Client: How does a binder cover a site where greasy leucine and phenylalanine side chains lie among glutamates, amides and threonines? The target is the methylated-DNA-[protein]-cysteine S-methyltransferase DNA binding domain-containing protein from Coniophora puteana.

Target sequence: MRTNVEEFNLAVFGIIQLIPAQRVITCGHIANLIGMPKAARRVKEAVNFISHTTPPVPCHRVISTSGVVSTHGACPQSRALEADGISVSTGCVGELRVQVDKYGWFPDAKTLQAVRYCRPECATEWGS

Starting minibinder, 85 residues: PSARERIRRMARRAIRRDPTLRRQLSSLSGDQRRKVVRMAVRYALKRVGGEPDDEEIELSEEGRRLFYFLHFLIEPEVEEMMRSQ

Folding the sequences together gives this model.
């Protein structure tokens, strides 16, 4: 449903705006936060769709569950991550990775609500 | 001014202030540009509790991306408007 699709995408992007600087989240966790745990693929599709522009949404902070970073093109995600202060390393088979243990941000619903309430003072990711 | 008109003014101001959004919108037809603005106003109006039009709005893929771009550019002012109610 078109209205449902736009509300889904806006919910996804709204969470992306809350991701703190120098932190990353996975598509699966975003899907859990919006109450649709099986929708990780739809989250990935929404992120890919909007990343074709230069929006005020830090899409580079959304990575795969395994910590692997996109190598498409000149590795644009890795450049954005490093500009954000997130180190990108090379894995065992040459893939680009982020240390999820170090940089991961995986809030539960209560933590997410608290970040929203601190929006004026914590609005590094969101303008409020 | 009505909530709709206040939000429309927010959208126009955001477009004036963001050269990237302005350049990308100029590549759309005039019809698509108007629809982008109408879509952003619709969703902001829903958030503040207003009555959005139920008129069909069809956007191209690029129109949809620019709708999201505009939506998030005006979000701080929309949220401020919500708090003042």
């Amino acid at each position: 449903m078109r209205t449902n699709v736009e509300e889904f995408n806006l919910a996804v992007f709204g969470i992306i705006q809350l991701i703190p600087a120098q932190r990353v989240i996975t598509c699966g966790h975003i899907a859990n936060l919006i109450g649709m745990p099986k929708a990780a693929r739809r989250v990935k599709e929404a992120v890919n769709f909007i990343s074709h522009t230069t929006p005020p949404v830090p899409c580079h902070r959304v990575i795969s569950t395994s910590g692997v970073v996109s190598t498409h093109g000149a590795c644009p995600q890795s450049r954005a991550l490093e500009a954000d202060g997130i180190s990108v390393s090379t894995g065992c088979v040459g893939e680009l990775r982020v240390q999820v243990d170090k940089y991961g941000w995986f809030p539960d619903a209560k933590t997410l609500q608290a970040v929203r309430y601190c929006r004026p003072e914590c609005a590094t990711e969101w303008g409020s | 001014p009505s909530a709709r008109e206040r939000i429309r003014r927010m959208a126009r101001r955001a477009i004036r202030r963001d050269p990237t959004l302005r350049r990308q919108l100029s590549s759309l037809s005039g019809d698509q540009r108007r629809k982008v603005v109408r879509m952003a106003v619709r969703y902001a109006l829903k958030r503040v509790g207003g009555e959005p039009d139920d008129e069909e709005i069809e956007l191209s893929e690029e129109g949809r991306r620019l709708f999201y771009f505009l939506h998030f550019l005006i979000e701080p002012e929309v949220e401020e408007m919500m708090r003042s109610q």

Consultant: It has to shield nonpolar surface while offering partners to polar groups that lose their water. All structures and outcomes here are model predictions, so experiments might disagree. Each step is compared with the template, the best design so far.

Client: What happens with F69Q and E79D, both in the binder's helix 4?

Consultant: Predicted affinity holds about level, and the template stays. F69 rests against the target's T54, P55 and P56, whereas glutamine only grazes that loop. Binder position 79 trades a faint touch on target W126 for a salt bridge to R119, so a gain may offset a loss.

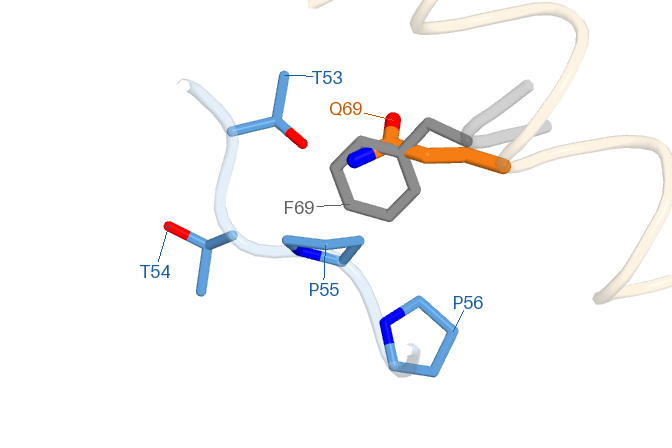
F69Q is shown with the old side chain gray, the new one orange, and target T53, T54, P55 and P56 blue. Here and below, any dashes link polar atoms that lie close in one sampled model; the discussion ignores those that don't recur across predictions.

Client: And E61Y with Y68L, on the same helix?

Consultant: That design ranks far lower. The binder's Y68 hydrogen-bonds to target E6 and N9 and nestles against L10, F13, F49 and I50, while its E61 leans on F49. The variant has no reliable placement. Leucine lacks both ring and hydroxyl, a plausible cause, but either change could contribute.

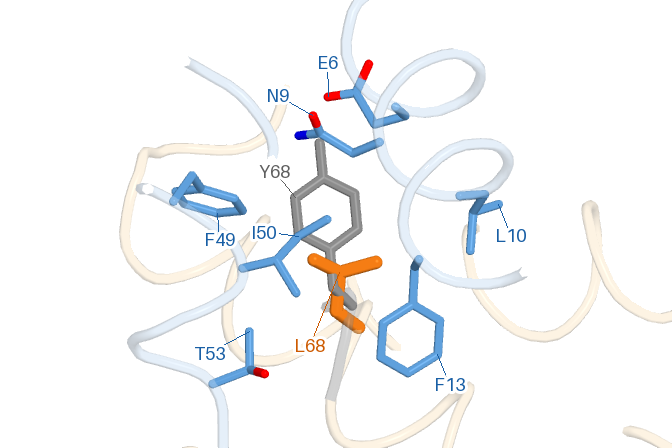
Y68L appears among target E6, N9, L10, F13, F49 and I50.

Client: What about K46F in helix 3 with R64F in helix 4?

Consultant: Predicted affinity falls sharply. In the template, K46 forms a salt bridge with target E7, and R64 with target E6. Phenylalanine cannot pair with those acids, which may be why the model finds no convincing way to seat this binder.

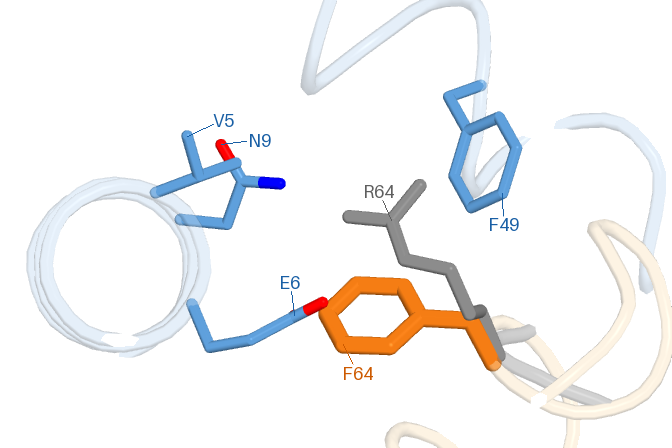
R64F is overlaid on the earlier pose, beside target V5, E6, N9 and F49.

Client: How do E61K and Y68R fare?

Consultant: This variant is much less likely to bind, by the model, and its position is too uncertain to read contacts from. Arginine can donate hydrogen bonds, but it would bring a charge to the target's nonpolar L10 and F13. The charge reversal at binder position 61 may also matter.

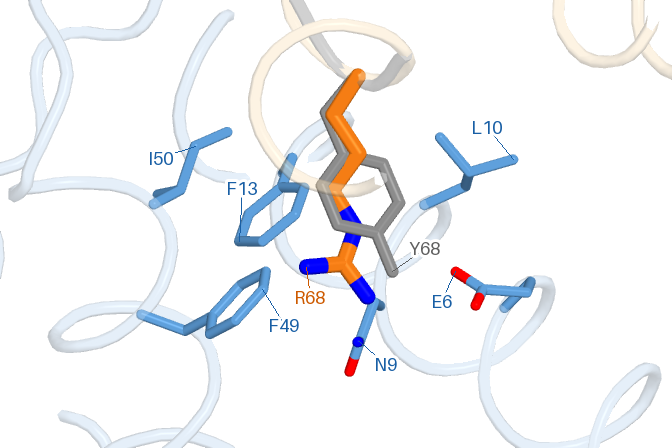
Y68R is laid onto the earlier pose, with target E6, N9, L10, F13 and F49.

Client: Suppose the only change is Y68W?

Consultant: It is computed to be strongly unfavorable, with no dependable bound arrangement. Tryptophan is aromatic, but bulkier than tyrosine and without its hydroxyl. I infer that shape and hydrogen bonding to target E6 and N9 count for more than ring area.

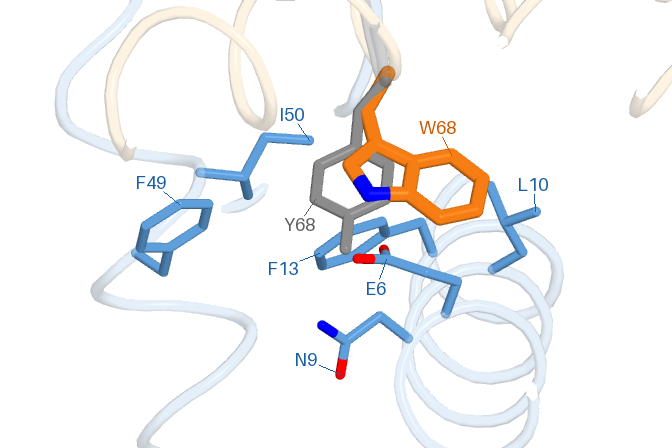
Y68W is superimposed on the earlier pose, near target E6, N9, F13 and F49.

Client: And Y68M?

Consultant: It is predicted to weaken binding. Methionine still reaches the target's F13, F49 and I50, but gives up L10 and the hydrogen bonds to E6 and N9. A flexible nonpolar chain apparently does only part of tyrosine's job.

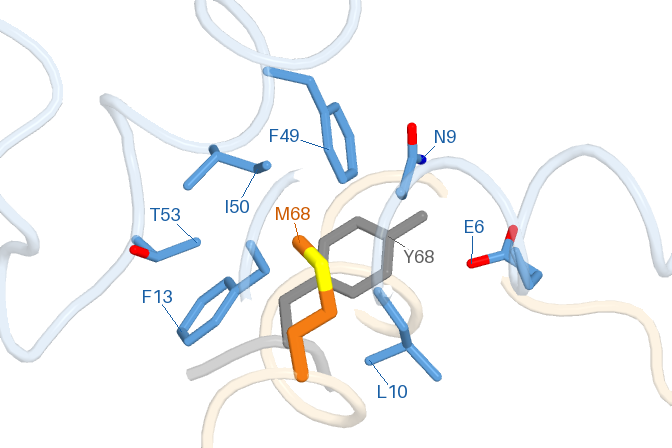
Y68M is drawn with target E6, N9, L10, F13, F49 and I50.

Client: What does Q24E do, over in helix 2?

Consultant: The ranking hardly moves, so the starting design remains the template. The binder's Q24 only brushes target T54, and glutamate finds no lasting partner. There seems to be little to lose there in this arrangement.

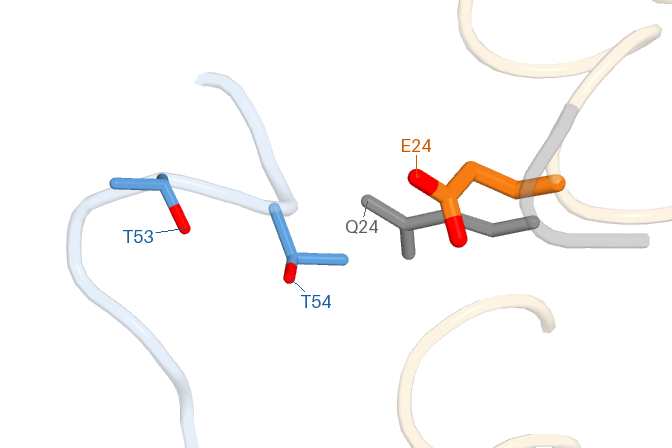
Q24E is shown near target T53 and T54.

Client: How about D54E in a binder loop, with R65L in helix 4?

Consultant: Predicted affinity rises, and this becomes the template. The binder's R65 lies against target F49 and T53 and hydrogen-bonds to the F49 backbone. Leucine forfeits that bond, keeps both neighbors and adds H52. The binder also shifts, bringing its T20 onto target P55 and its F69 off target T54. Binder position 54 makes no stable contact before or after, so leucine's nonpolar fit is the likelier cause, though nothing isolates it.

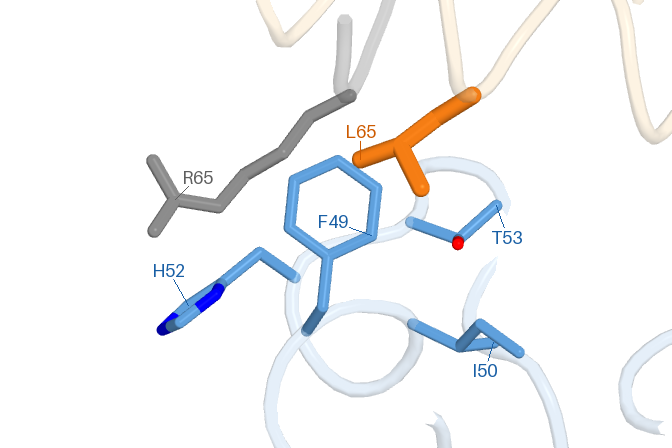
R65L appears beside target F49, I50, H52 and T53.

Client: What comes of F69Q alone on this template?

Consultant: It is predicted to strengthen binding and is carried forward. Here F69 meets only target P55, while glutamine hydrogen-bonds to T53 and the P55 backbone, although the binder's T20 loses its contact. An amide seems to suit this loop's polar groups. The earlier F69Q step shows no gain, perhaps because the binder sits differently there, or because E79D accompanies it.

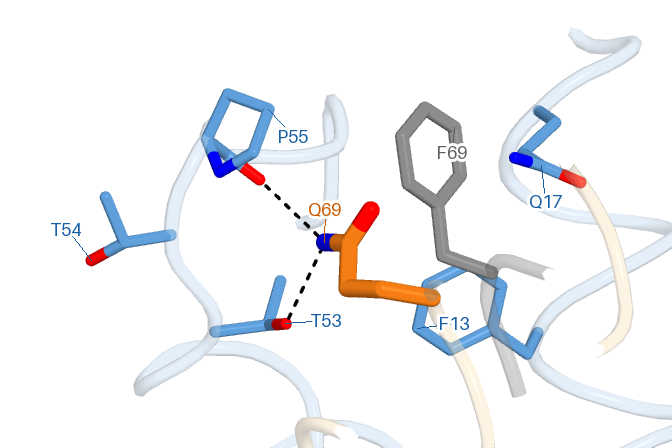
F69Q is drawn with target F13, Q17, T53, T54 and P55.

Client: With those changes in place, what does Y68W do?

Consultant: It ranks far lower. The template's tyrosine still bonds to target E6 and N9 and touches L10, F13 and F49, while the tryptophan variant again cannot be placed with confidence. The preference for tyrosine holds in both backgrounds.

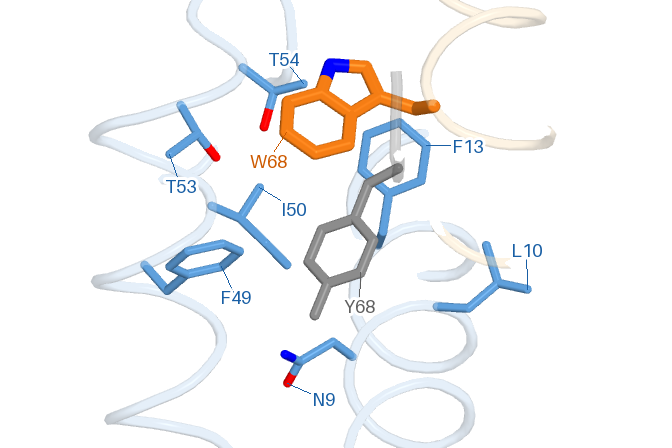
Y68W is shown among target N9, L10, F13, F49 and I50.

Client: And E61D together with Q69R?

Consultant: Predicted affinity is essentially unchanged, and neither is kept. Aspartate retains the contact with target F49. Arginine lies against target P55 without glutamine's hydrogen bonds, and the binder's Q24 leaves target T54. The contacts do not explain why these losses cost so little.

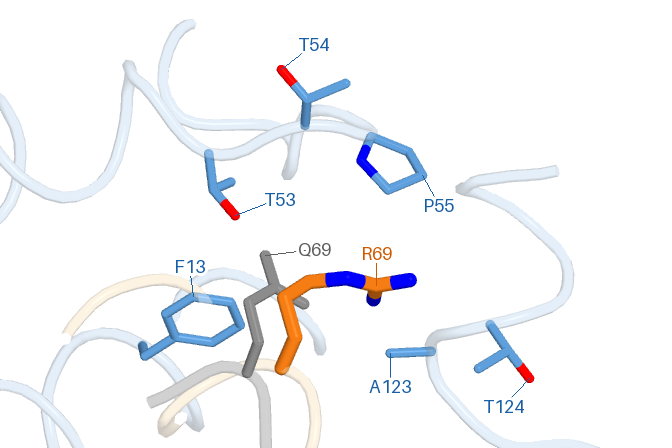
Q69R appears with target F13, T53, T54, P55, A123 and T124.

Client: What about E61I by itself?

Consultant: The model makes it much less likely to bind. Isoleucine still touches target F49, but the binder's Y68 loses F49, its Q69 loses the bond to the P55 backbone, and its Q24 loses T54. Binder F72 does gain target Y117. A branched nonpolar residue here may unsettle the neighboring contacts even while keeping its own.

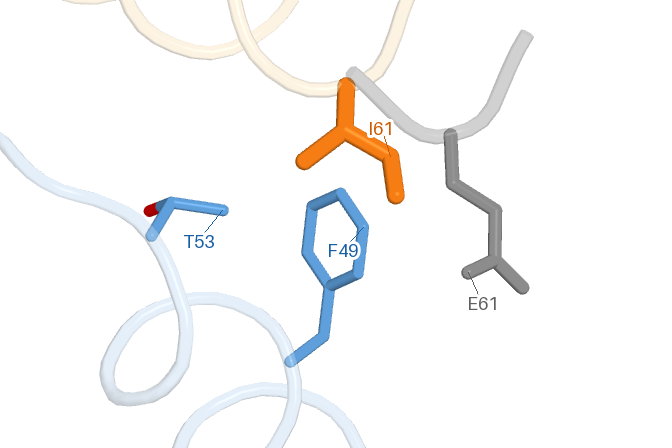
E61I is shown beside target F49 and T53.

Client: How does S27G in helix 2 do alongside E61D?

Consultant: The pair is computed to be about neutral, so the template stands. Binder position 27 has no regular contact with either residue in place, and D61 meets target F49 as glutamate does. Both steps containing E61D suggest that a shorter acid is tolerated.

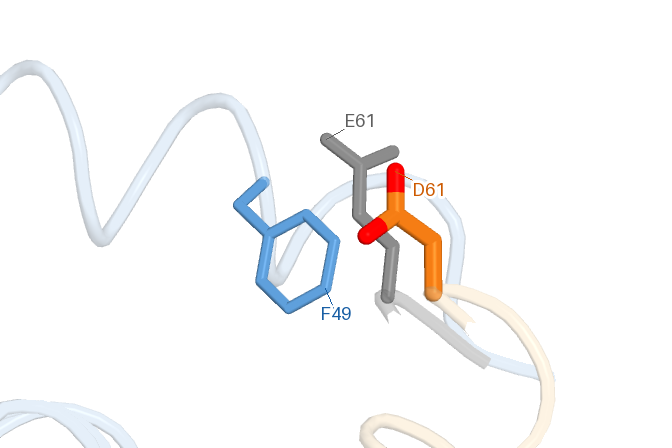
E61D is drawn next to target F49.

Client: What follows from Y43F in helix 3 and F72I in helix 4?

Consultant: Predicted affinity falls. The binder's F43 keeps target E7 and L10 and adds E6. Its F72, however, spans target L10, F13, G14 and Q17, and isoleucine reaches only F13. A salt bridge appears between binder E75 and target R116. I suspect the lost ring, though this step cannot separate the changes.

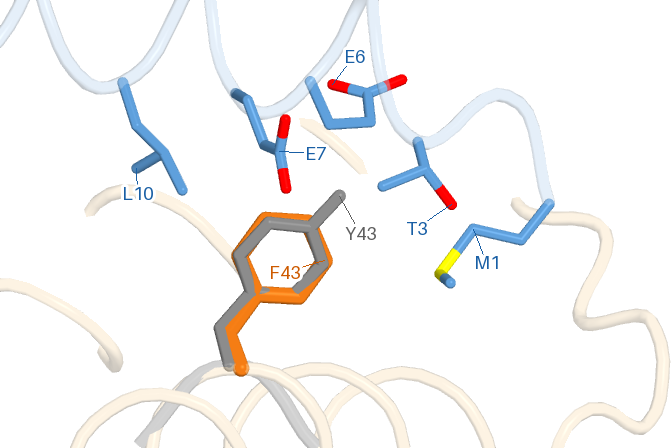
Y43F appears near target M1, T3, E6, E7 and L10.

Client: And Q24W combined with Y68L?

Consultant: That is computed to be highly unfavorable. The binder moves, with L68 meeting target V115 instead of tyrosine's usual partners, and W24 skimming target Q17 instead of resting on T54. The binder's E61 and E79 also lose target F49 and Y117, respectively. This fits tyrosine acting as an anchor, although Q24W may share the blame.

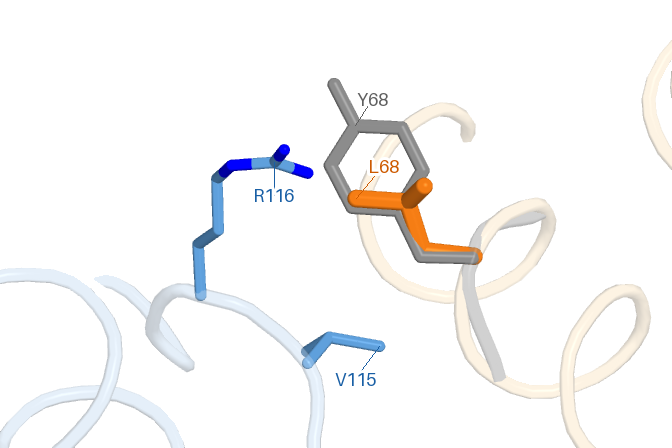
Y68L is shown by target V115 and R116, with the old binder laid onto the new pose.

Client: What does F72L do alone?

Consultant: The design ranks lower. Leucine holds on to the target's F13 and Q17 but loses L10 and G14. Glycine leaves a shallow hollow on a helix, which a flat ring probably covers better than a branched chain. That would fit the F72I result too.

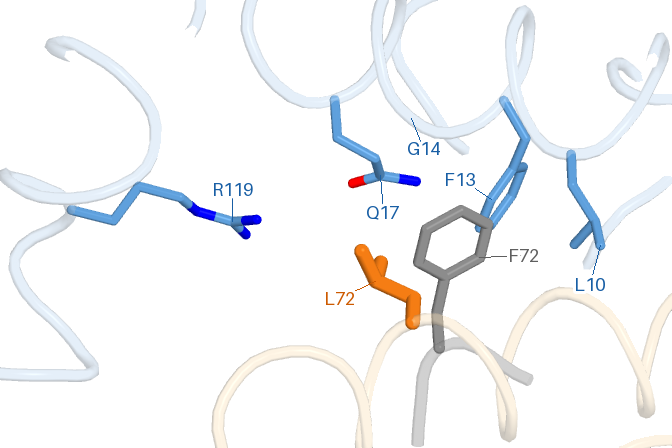
F72L is drawn with target L10, F13, G14, Q17 and R119.

Client: How about Q24N with E79L?

Consultant: Together they are predicted to weaken binding greatly. In the template, Q24 touches target T54 and E79 touches target Y117, and neither replacement keeps a consistent partner. The binder's Q69 also loses its hydrogen bonds, while its L65 gains target I50 and its F72 gains P56 and V57. Extra nonpolar contact does not seem to compensate, but which change is responsible is unclear.

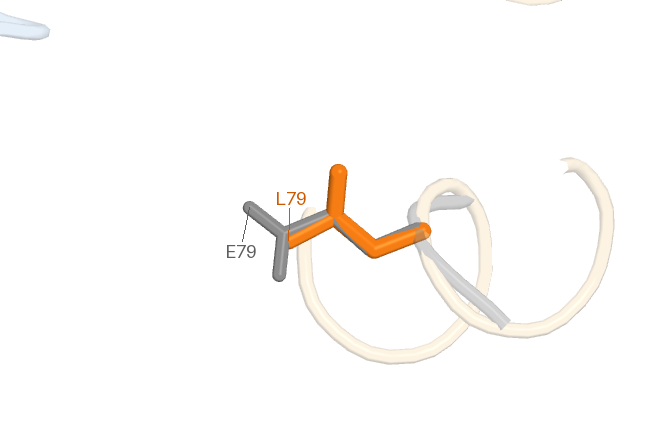
E79L is shown with the old binder laid onto the new pose and no target residue close enough to draw.

Client: Which design comes out best overall?

Consultant: The one carrying D54E, R65L and F69Q. It ranks far higher than the start, and its interface is predicted with confidence.

Final sequence: PSARERIRRMARRAIRRDPTLRRQLSSLSGDQRRKVVRMAVRYALKRVGGEPDEEEIELSEEGRLLFYQLHFLIEPEVEEMMRSQ

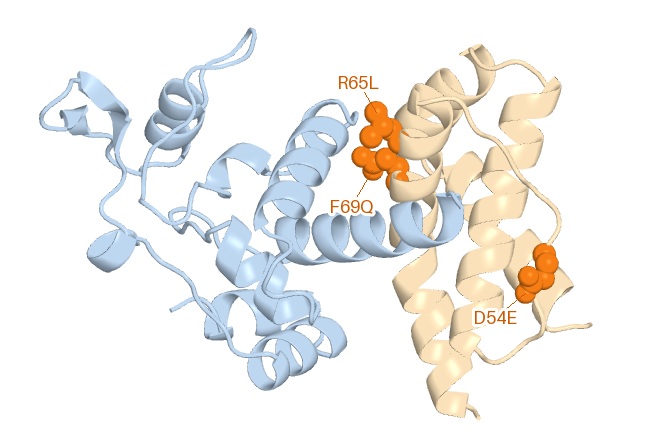
The whole final complex has the target pale blue, the binder pale orange, and the side chains that differ from the start as orange spheres.

Client: So what does this target want from a binder?

Consultant: The predictions favor an interface carried by binder helix 4. Position 68 calls for tyrosine, with its ring against target L10, F13 and F49 and hydrogen bonds to E6 and N9. Position 72 prefers phenylalanine across target F13 and G14. The binder's Y43, F67 and H71 also cover target L10, while its positively charged K46 and R64, changed only as a pair, meet target E7 and E6.

Toward the target's loop, the model favors leucine at binder position 65, seen only alongside D54E, and then glutamine at 69, though arginine with E61D ranks similarly. Binder position 61 does best as an acid.

The predictions argue against replacing the binder's Y68, putting an aliphatic chain at 72 or isoleucine at 61, swapping both salt bridges for rings, or combining Q24N with E79L. They favor nonpolar side chains that match the target's shape, with polar partners kept around them.